The starting design was a 124-residue nanobody modelled against an SCP2 domain-containing protein from Anaerolineae.

Target: MVNLPNIEMRGVEMEKITVKNLVKILPKAFLPEKAKGITATIGIHAEGEGGGDWVIKIQDGQCEVIEGLQADTDLYLASDTQTIMDVFTGKLDGMRAFMKGDIQFKGNMGIAMKLSKLFSTDKNLLNDL

Starting design: QVQLQESGGGLVQAGGSLRLSCAASGRTSSLRNMGWFRQAPGKEREFVAAVILSDGSTYYADSVKGRFTISRDNAKNTVFLQMNSLKPEDTAVYYCAGSGLKKPSRHPIGYNYWGKGTQVTVSS

Residues are numbered sequentially along each chain, not by an antibody scheme. Nothing was measured in a laboratory: all structures and outcomes were computed.

The binder laid its CDR3 loop across the target's strands and adjoining loops. Binder Leu101 rested on target Ile103 and Gln104, and binder Asn112 hydrogen-bonded to that glutamine. Binder Lys102 formed a backbone hydrogen bond with target Gly101 and a salt bridge with target Asp102. Binder Ser105, Arg106 and His107 hydrogen-bonded to target Glu47, while binder Ile109 sat against target His45, Leu69 and Tyr76.

## Trial 1: S99G, N112L

Given S99G and N112L, predicted binding rose. Binder Leu112 traded a hydrogen bond for packing against target Gln104 and Lys106, whose aliphatic stems can suit leucine. Binder position 99 still only grazed Gln104, but binder Gly100 and Gly110 gained backbone hydrogen bonds to it, perhaps as the loop resettled. Binder Lys102 lost its packing against target Asp102. Both substitutions entered the working design.

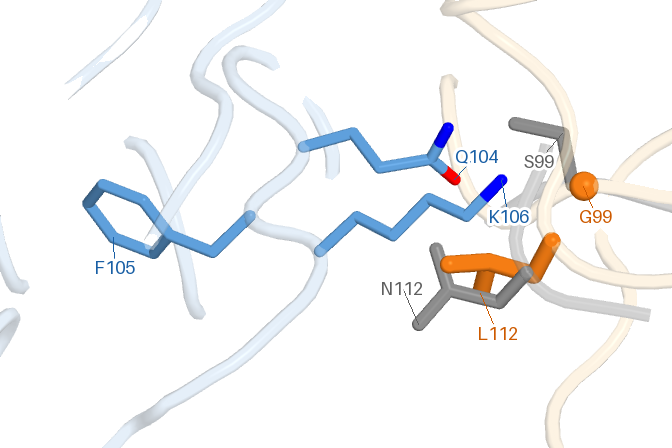
N112L and S99G beside target Gln104, Phe105 and Lys106, with old side chains gray, new ones orange and target residues blue. Each close-up shows one of several predicted models, with close polar atoms joined by dashes; a bond that most other predictions lack is treated as absent in the text.

## Trial 2: I109P, Y111D

When I109P and Y111D were modelled, the complex was destabilized. The binder shifted pose, and its Pro109 kept none of isoleucine's contacts, plausibly being too short and rigid. Binder position 111 went from brushing target Gln104 to brushing target Lys100. Neither substitution was kept.

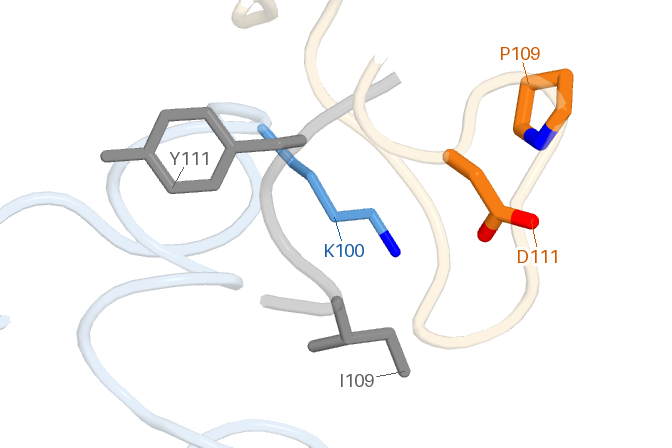
I109P and Y111D near target Lys100, with the old binder laid onto the new pose.

## Trial 3: G99S, K103R, L112Q

With G99S, K103R and L112Q, the target was predicted to find the binder a far looser partner, and no reliable pose emerged. Binder Gly99 and Lys103 had contributed little contact, so replacing the packed Leu112 with polar glutamine was the likeliest cause. The set was discarded.

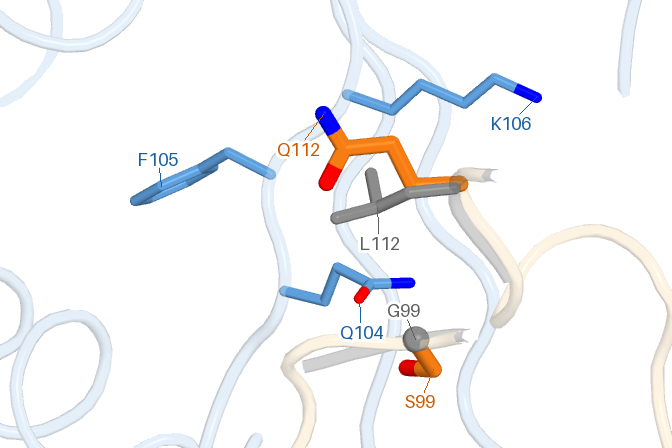
L112Q and G99S, laid onto the earlier pose, with target Gln104, Phe105 and Lys106.

## Trial 4: R32G, G100L, I109S

Predicted binding dropped sharply given R32G, G100L and I109S, leaving the placement uncertain. Binder Arg32, in CDR1, had hydrogen-bonded to the target's Met99 backbone and leaned on target Gly101, which glycine could not reach. Serine removed hydrophobic bulk from binder position 109, and leucine may have crowded position 100. None was retained.

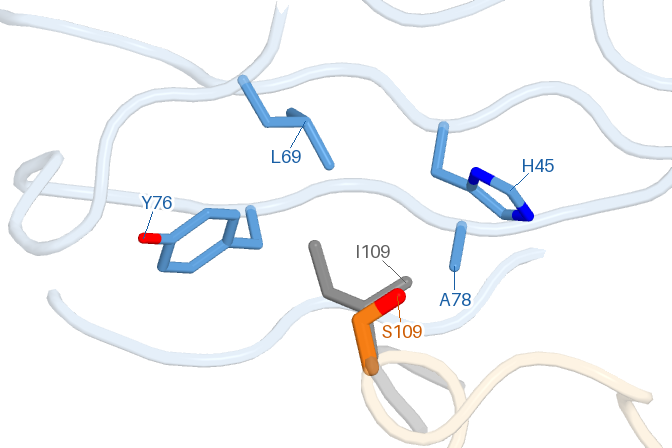
I109S, laid onto the earlier pose, with target His45, Leu69, Tyr76 and Ala78.

## Trial 5: I109M, L112I

When I109M and L112I were modelled, the complex was essentially unaffected. Binder Met109 still lay against target His45 and Leu69, exchanging packing on Tyr76 for a backbone hydrogen bond. Binder Ile112 preserved leucine's contacts and added a backbone hydrogen bond to target Lys106, while binder Arg106 lost its bond to target Glu47. Similar hydrophobic residues seemed tolerated, but the working design stood.

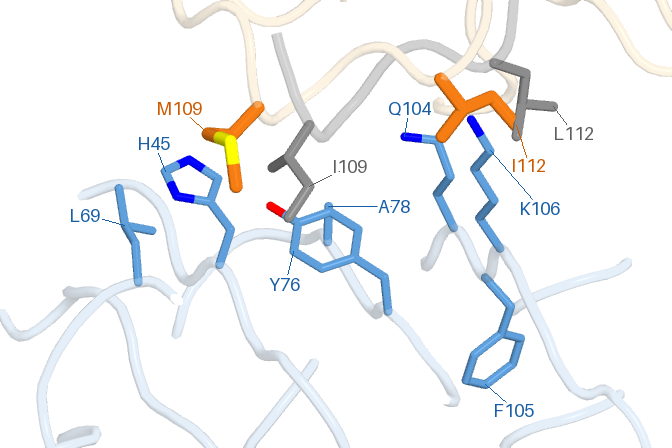
I109M and L112I with target His45, Leu69, Tyr76, Ala78 and Gln104 to Lys106.

## Trial 6: K102L, L112N

K102L and L112N made the binder a much looser predicted partner, with no dependable pose. Leucine at binder position 102 could not form the salt bridge with target Asp102, and asparagine gave up the hydrophobic side chain at 112. Both were dropped.

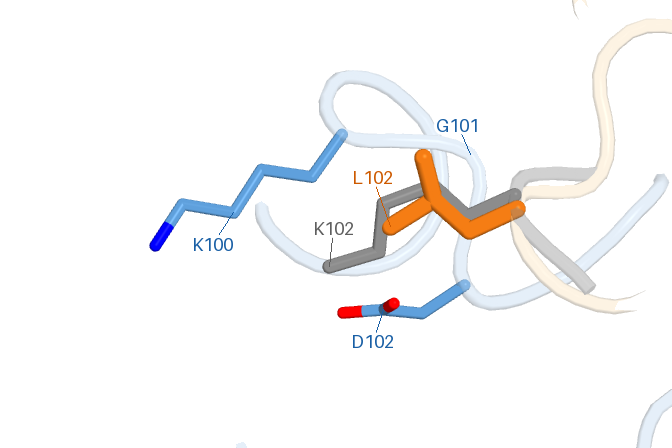
K102L with target Lys100, Gly101 and Asp102.

## Trial 7: L101F, K102L, G110I

Given L101F, K102L and G110I, computed binding fell steeply and the pose became uncertain. The binder again lost the charge facing target Asp102. Added bulk at binder Leu101 and Gly110, both touching target Gln104, may also have clashed. All three were rejected.

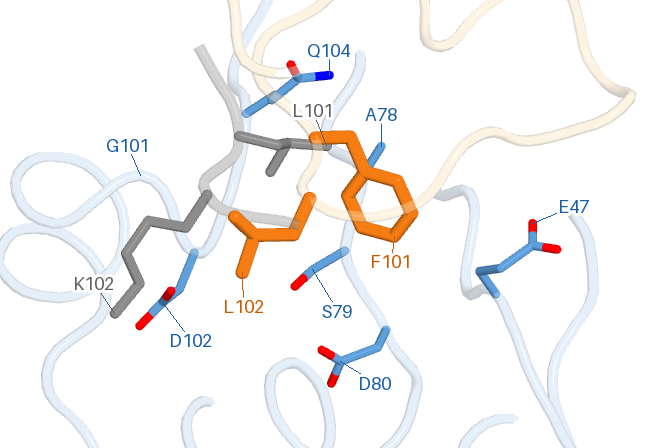
L101F and K102L with target Glu47, Ala78, Ser79, Asp80, Gly101, Asp102 and Gln104.

## Trial 8: R32T, G100S

When R32T and G100S were modelled, the complex was strongly destabilized and had no trustworthy arrangement. Threonine was probably too short to replace binder Arg32 against target Met99 and Gly101. The effect of serine at binder position 100 could not be separated from this. The pair was not kept.

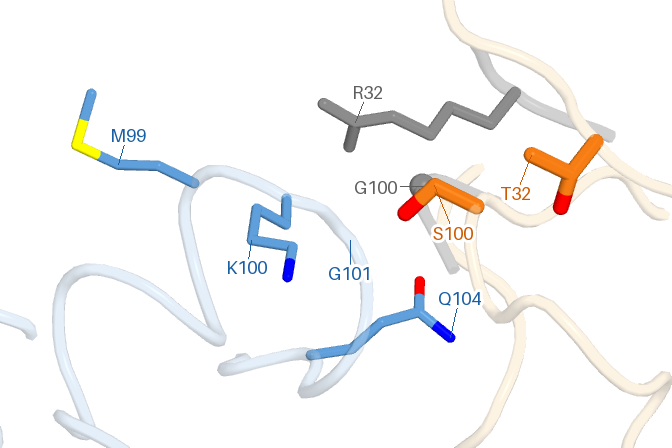
G100S and R32T with target Met99, Lys100, Gly101 and Gln104.

## Trial 9: R106S, H107Q

With R106S and H107Q, the binder was expected to be a far looser partner and could not be placed reliably. Both binder residues had made backbone hydrogen bonds to target Glu47, which need no particular side chain. Losing the ring contact between binder His107 and target His45 may have mattered more. Neither was adopted.

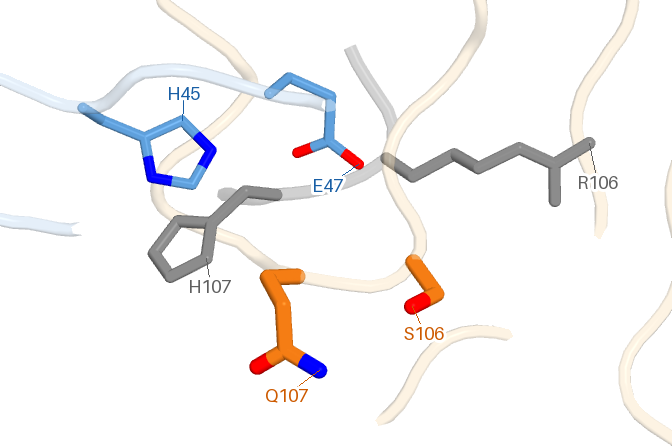
H107Q and R106S with target His45 and Glu47.

## Trial 10: G99L, G100I, L112V

Predicted binding fell heavily given G99L, G100I and L112V, with no credible pose. Replacing two binder glycines with branched residues may have distorted the backbone beside target Gln104, while valine shortened the binder's reach toward target Lys106. The working design was unchanged.

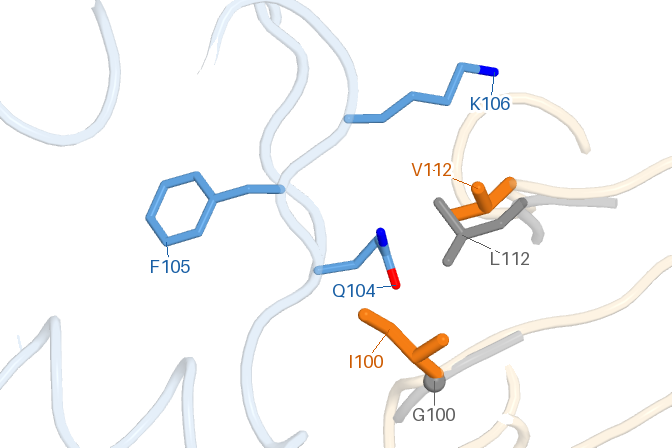
L112V and G100I with target Gln104, Phe105 and Lys106.

## Trial 11: R32S, G100N, L112G

When R32S, G100N and L112G were modelled, the complex was greatly destabilized and its geometry unresolved. The binder lost the long side chains that had touched target Gly101 and Lys106, which could explain the result whatever Asn100 did. The set was discarded.

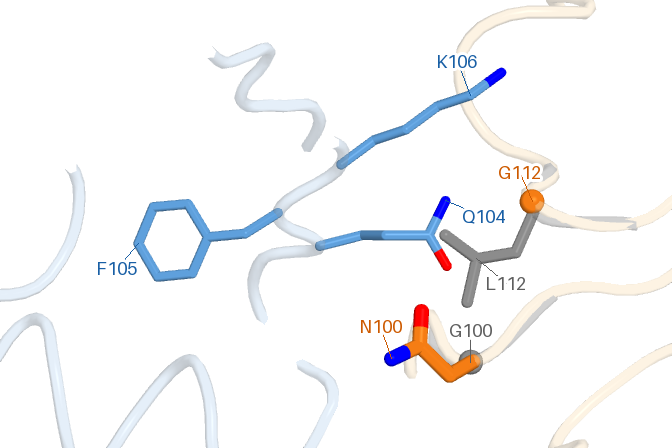
G100N and L112G, laid onto the earlier pose, with target Gln104, Phe105 and Lys106.

## Trial 12: R32K, G100S, R106Y

R32K, G100S and R106Y made the binder a tighter predicted partner. Binder Ser100 kept the backbone hydrogen bond to target Gln104 and added another bond to it. Binder Lys32 lost the bond to target Met99 but still reached Gly101, suggesting that threonine had been the problem in trial 8. Binder Tyr106 preserved the backbone bond to target Glu47. Binder Lys103 gained a salt bridge with target Asp80 as binder Lys102 lost its own with Asp102. All three substitutions were carried forward.

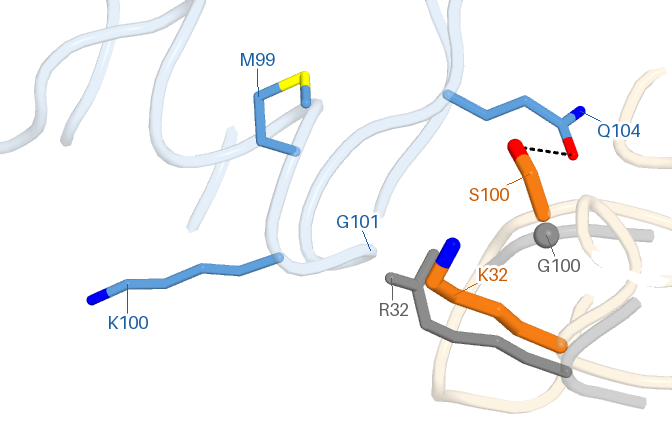
R32K and G100S with target Met99, Lys100, Gly101 and Gln104.

## Trial 13: S100L, Y106R

Given S100L and Y106R, predicted binding dropped markedly and no clear pose remained. Arginine had served at binder position 106 before, so suspicion fell on Leu100, bulkier than serine and lacking a hydroxyl for target Gln104. Both were rejected.

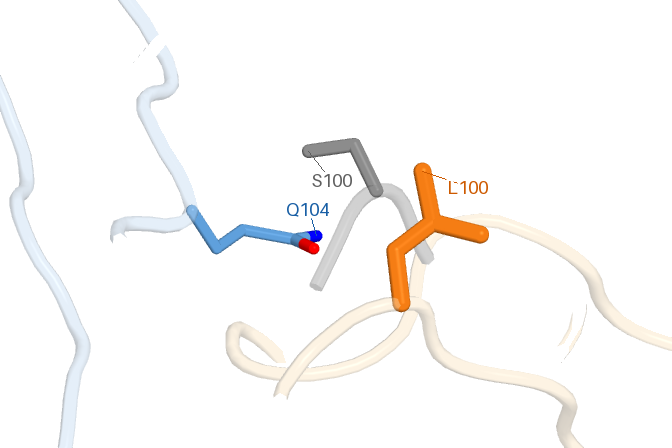
S100L with target Gln104.

## Trial 14: S100K, L101S, L112F

When S100K, L101S and L112F were modelled, the complex was severely destabilized and its pose doubtful. All three binder positions had touched target Gln104. Lysine and phenylalanine may have crowded it, while serine removed the leucine covering target Ile103. None was kept.

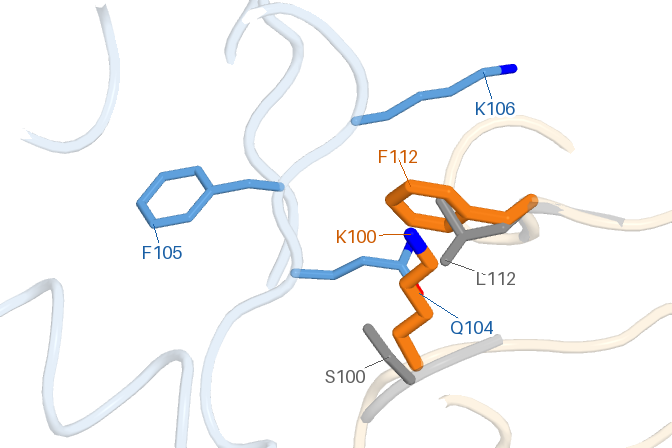
L112F and S100K, laid onto the earlier pose, with target Gln104, Phe105 and Lys106.

## Trial 15: G99L, Y106L, L112K

With G99L, Y106L and L112K, the target was predicted to find the binder a much looser partner, with no settled placement. Binder Lys112 would have faced the like charge of target Lys106, and leucine may have strained binder position 99. The earlier backbone contact to target Glu47 said little about Y106L. The working design stood.

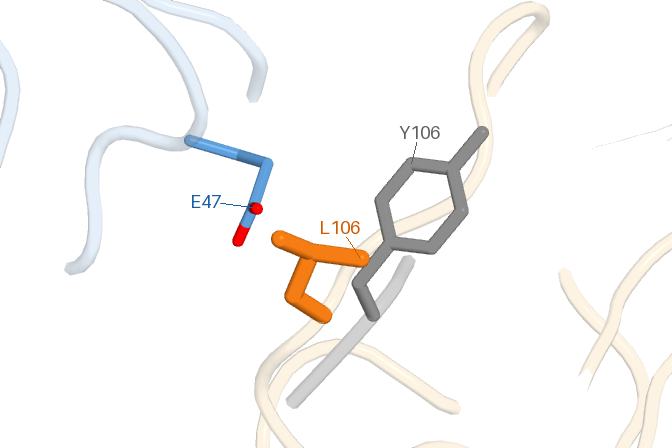
Y106L with target Glu47.

## Trial 16: K32R, K102R, I109L

Given K32R, K102R and I109L, predicted binding rose. Binder Arg32 regained its hydrogen bond to the target's Met99 backbone. Binder Arg102 held its contacts with target Gly101 and restored the Asp102 salt bridge, despite lying near positively charged target Lys100. Binder Leu109 matched isoleucine's contacts. The recovered polar interactions may explain the gain, and all three joined the working design.

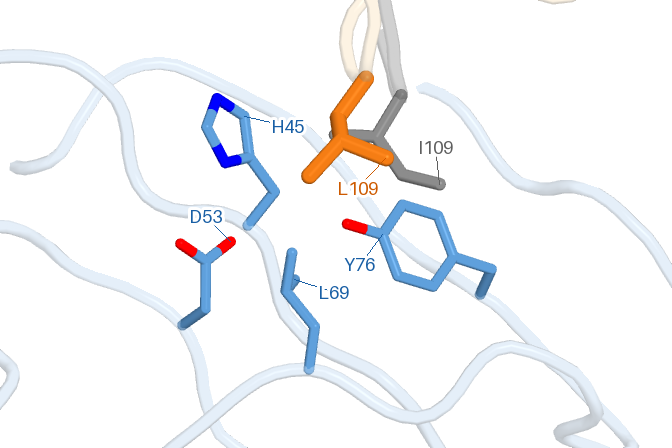
I109L with target His45, Asp53, Leu69 and Tyr76.

## Trial 17: S100N, R102F, L109M

When S100N, R102F and L109M were modelled, the complex was strongly destabilized and no convincing pose was found. Methionine had been tolerated at binder position 109, so the likelier causes were losing the salt bridge to target Asp102 or enlarging binder Ser100 beside target Gln104. None was retained.

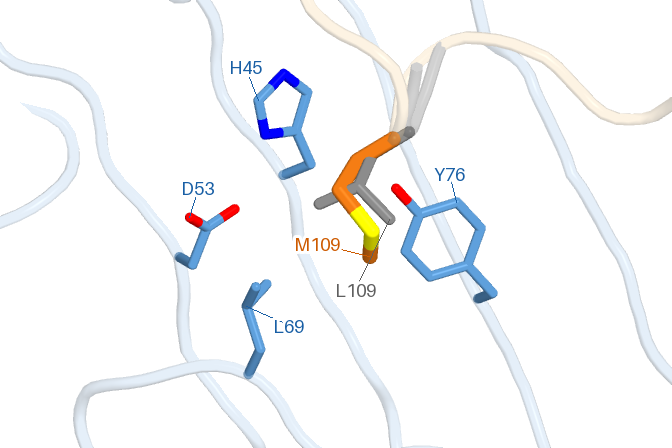
L109M with target His45, Asp53, Leu69 and Tyr76.

## What the predictions favor

The best design came from trial 16, carrying S99G, G100S, K102R, R106Y, I109L and N112L. It had a confidently modelled interface and far better predicted binding than the start.

Final design: QVQLQESGGGLVQAGGSLRLSCAASGRTSSLRNMGWFRQAPGKEREFVAAVILSDGSTYYADSVKGRFTISRDNAKNTVFLQMNSLKPEDTAVYYCAGGSLRKPSYHPLGYLYWGKGTQVTVSS

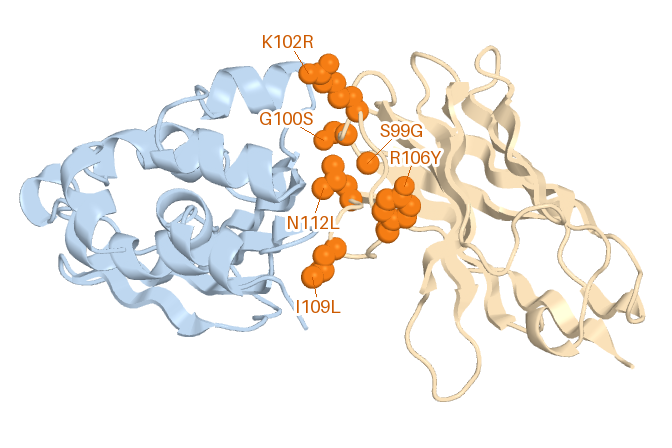
The final complex, with the target pale blue, the binder pale orange and side chains differing from the start as orange spheres.

Because substitutions came in groups, individual preferences remain inferences. Around target Gln104, the predictions favor small residues at binder positions 99, 100 and 110, notably serine at 100, flanked by leucine at 101 and leucine or isoleucine at 112. Binder position 109 suits a medium-sized aliphatic side chain against target His45, Leu69 and Tyr76. Long basic residues suit binder positions 32, 102 and 103, reaching target Met99 and Gly101, Asp102, and Asp80, respectively. Binder Ser105 and the backbone at 106 hold target Glu47, with binder His107 against target His45.

In the binder, the predictions argue against bulk at 99 or 100, short residues at 32 or 109, an uncharged residue at 102, and polar or charged residues at 112.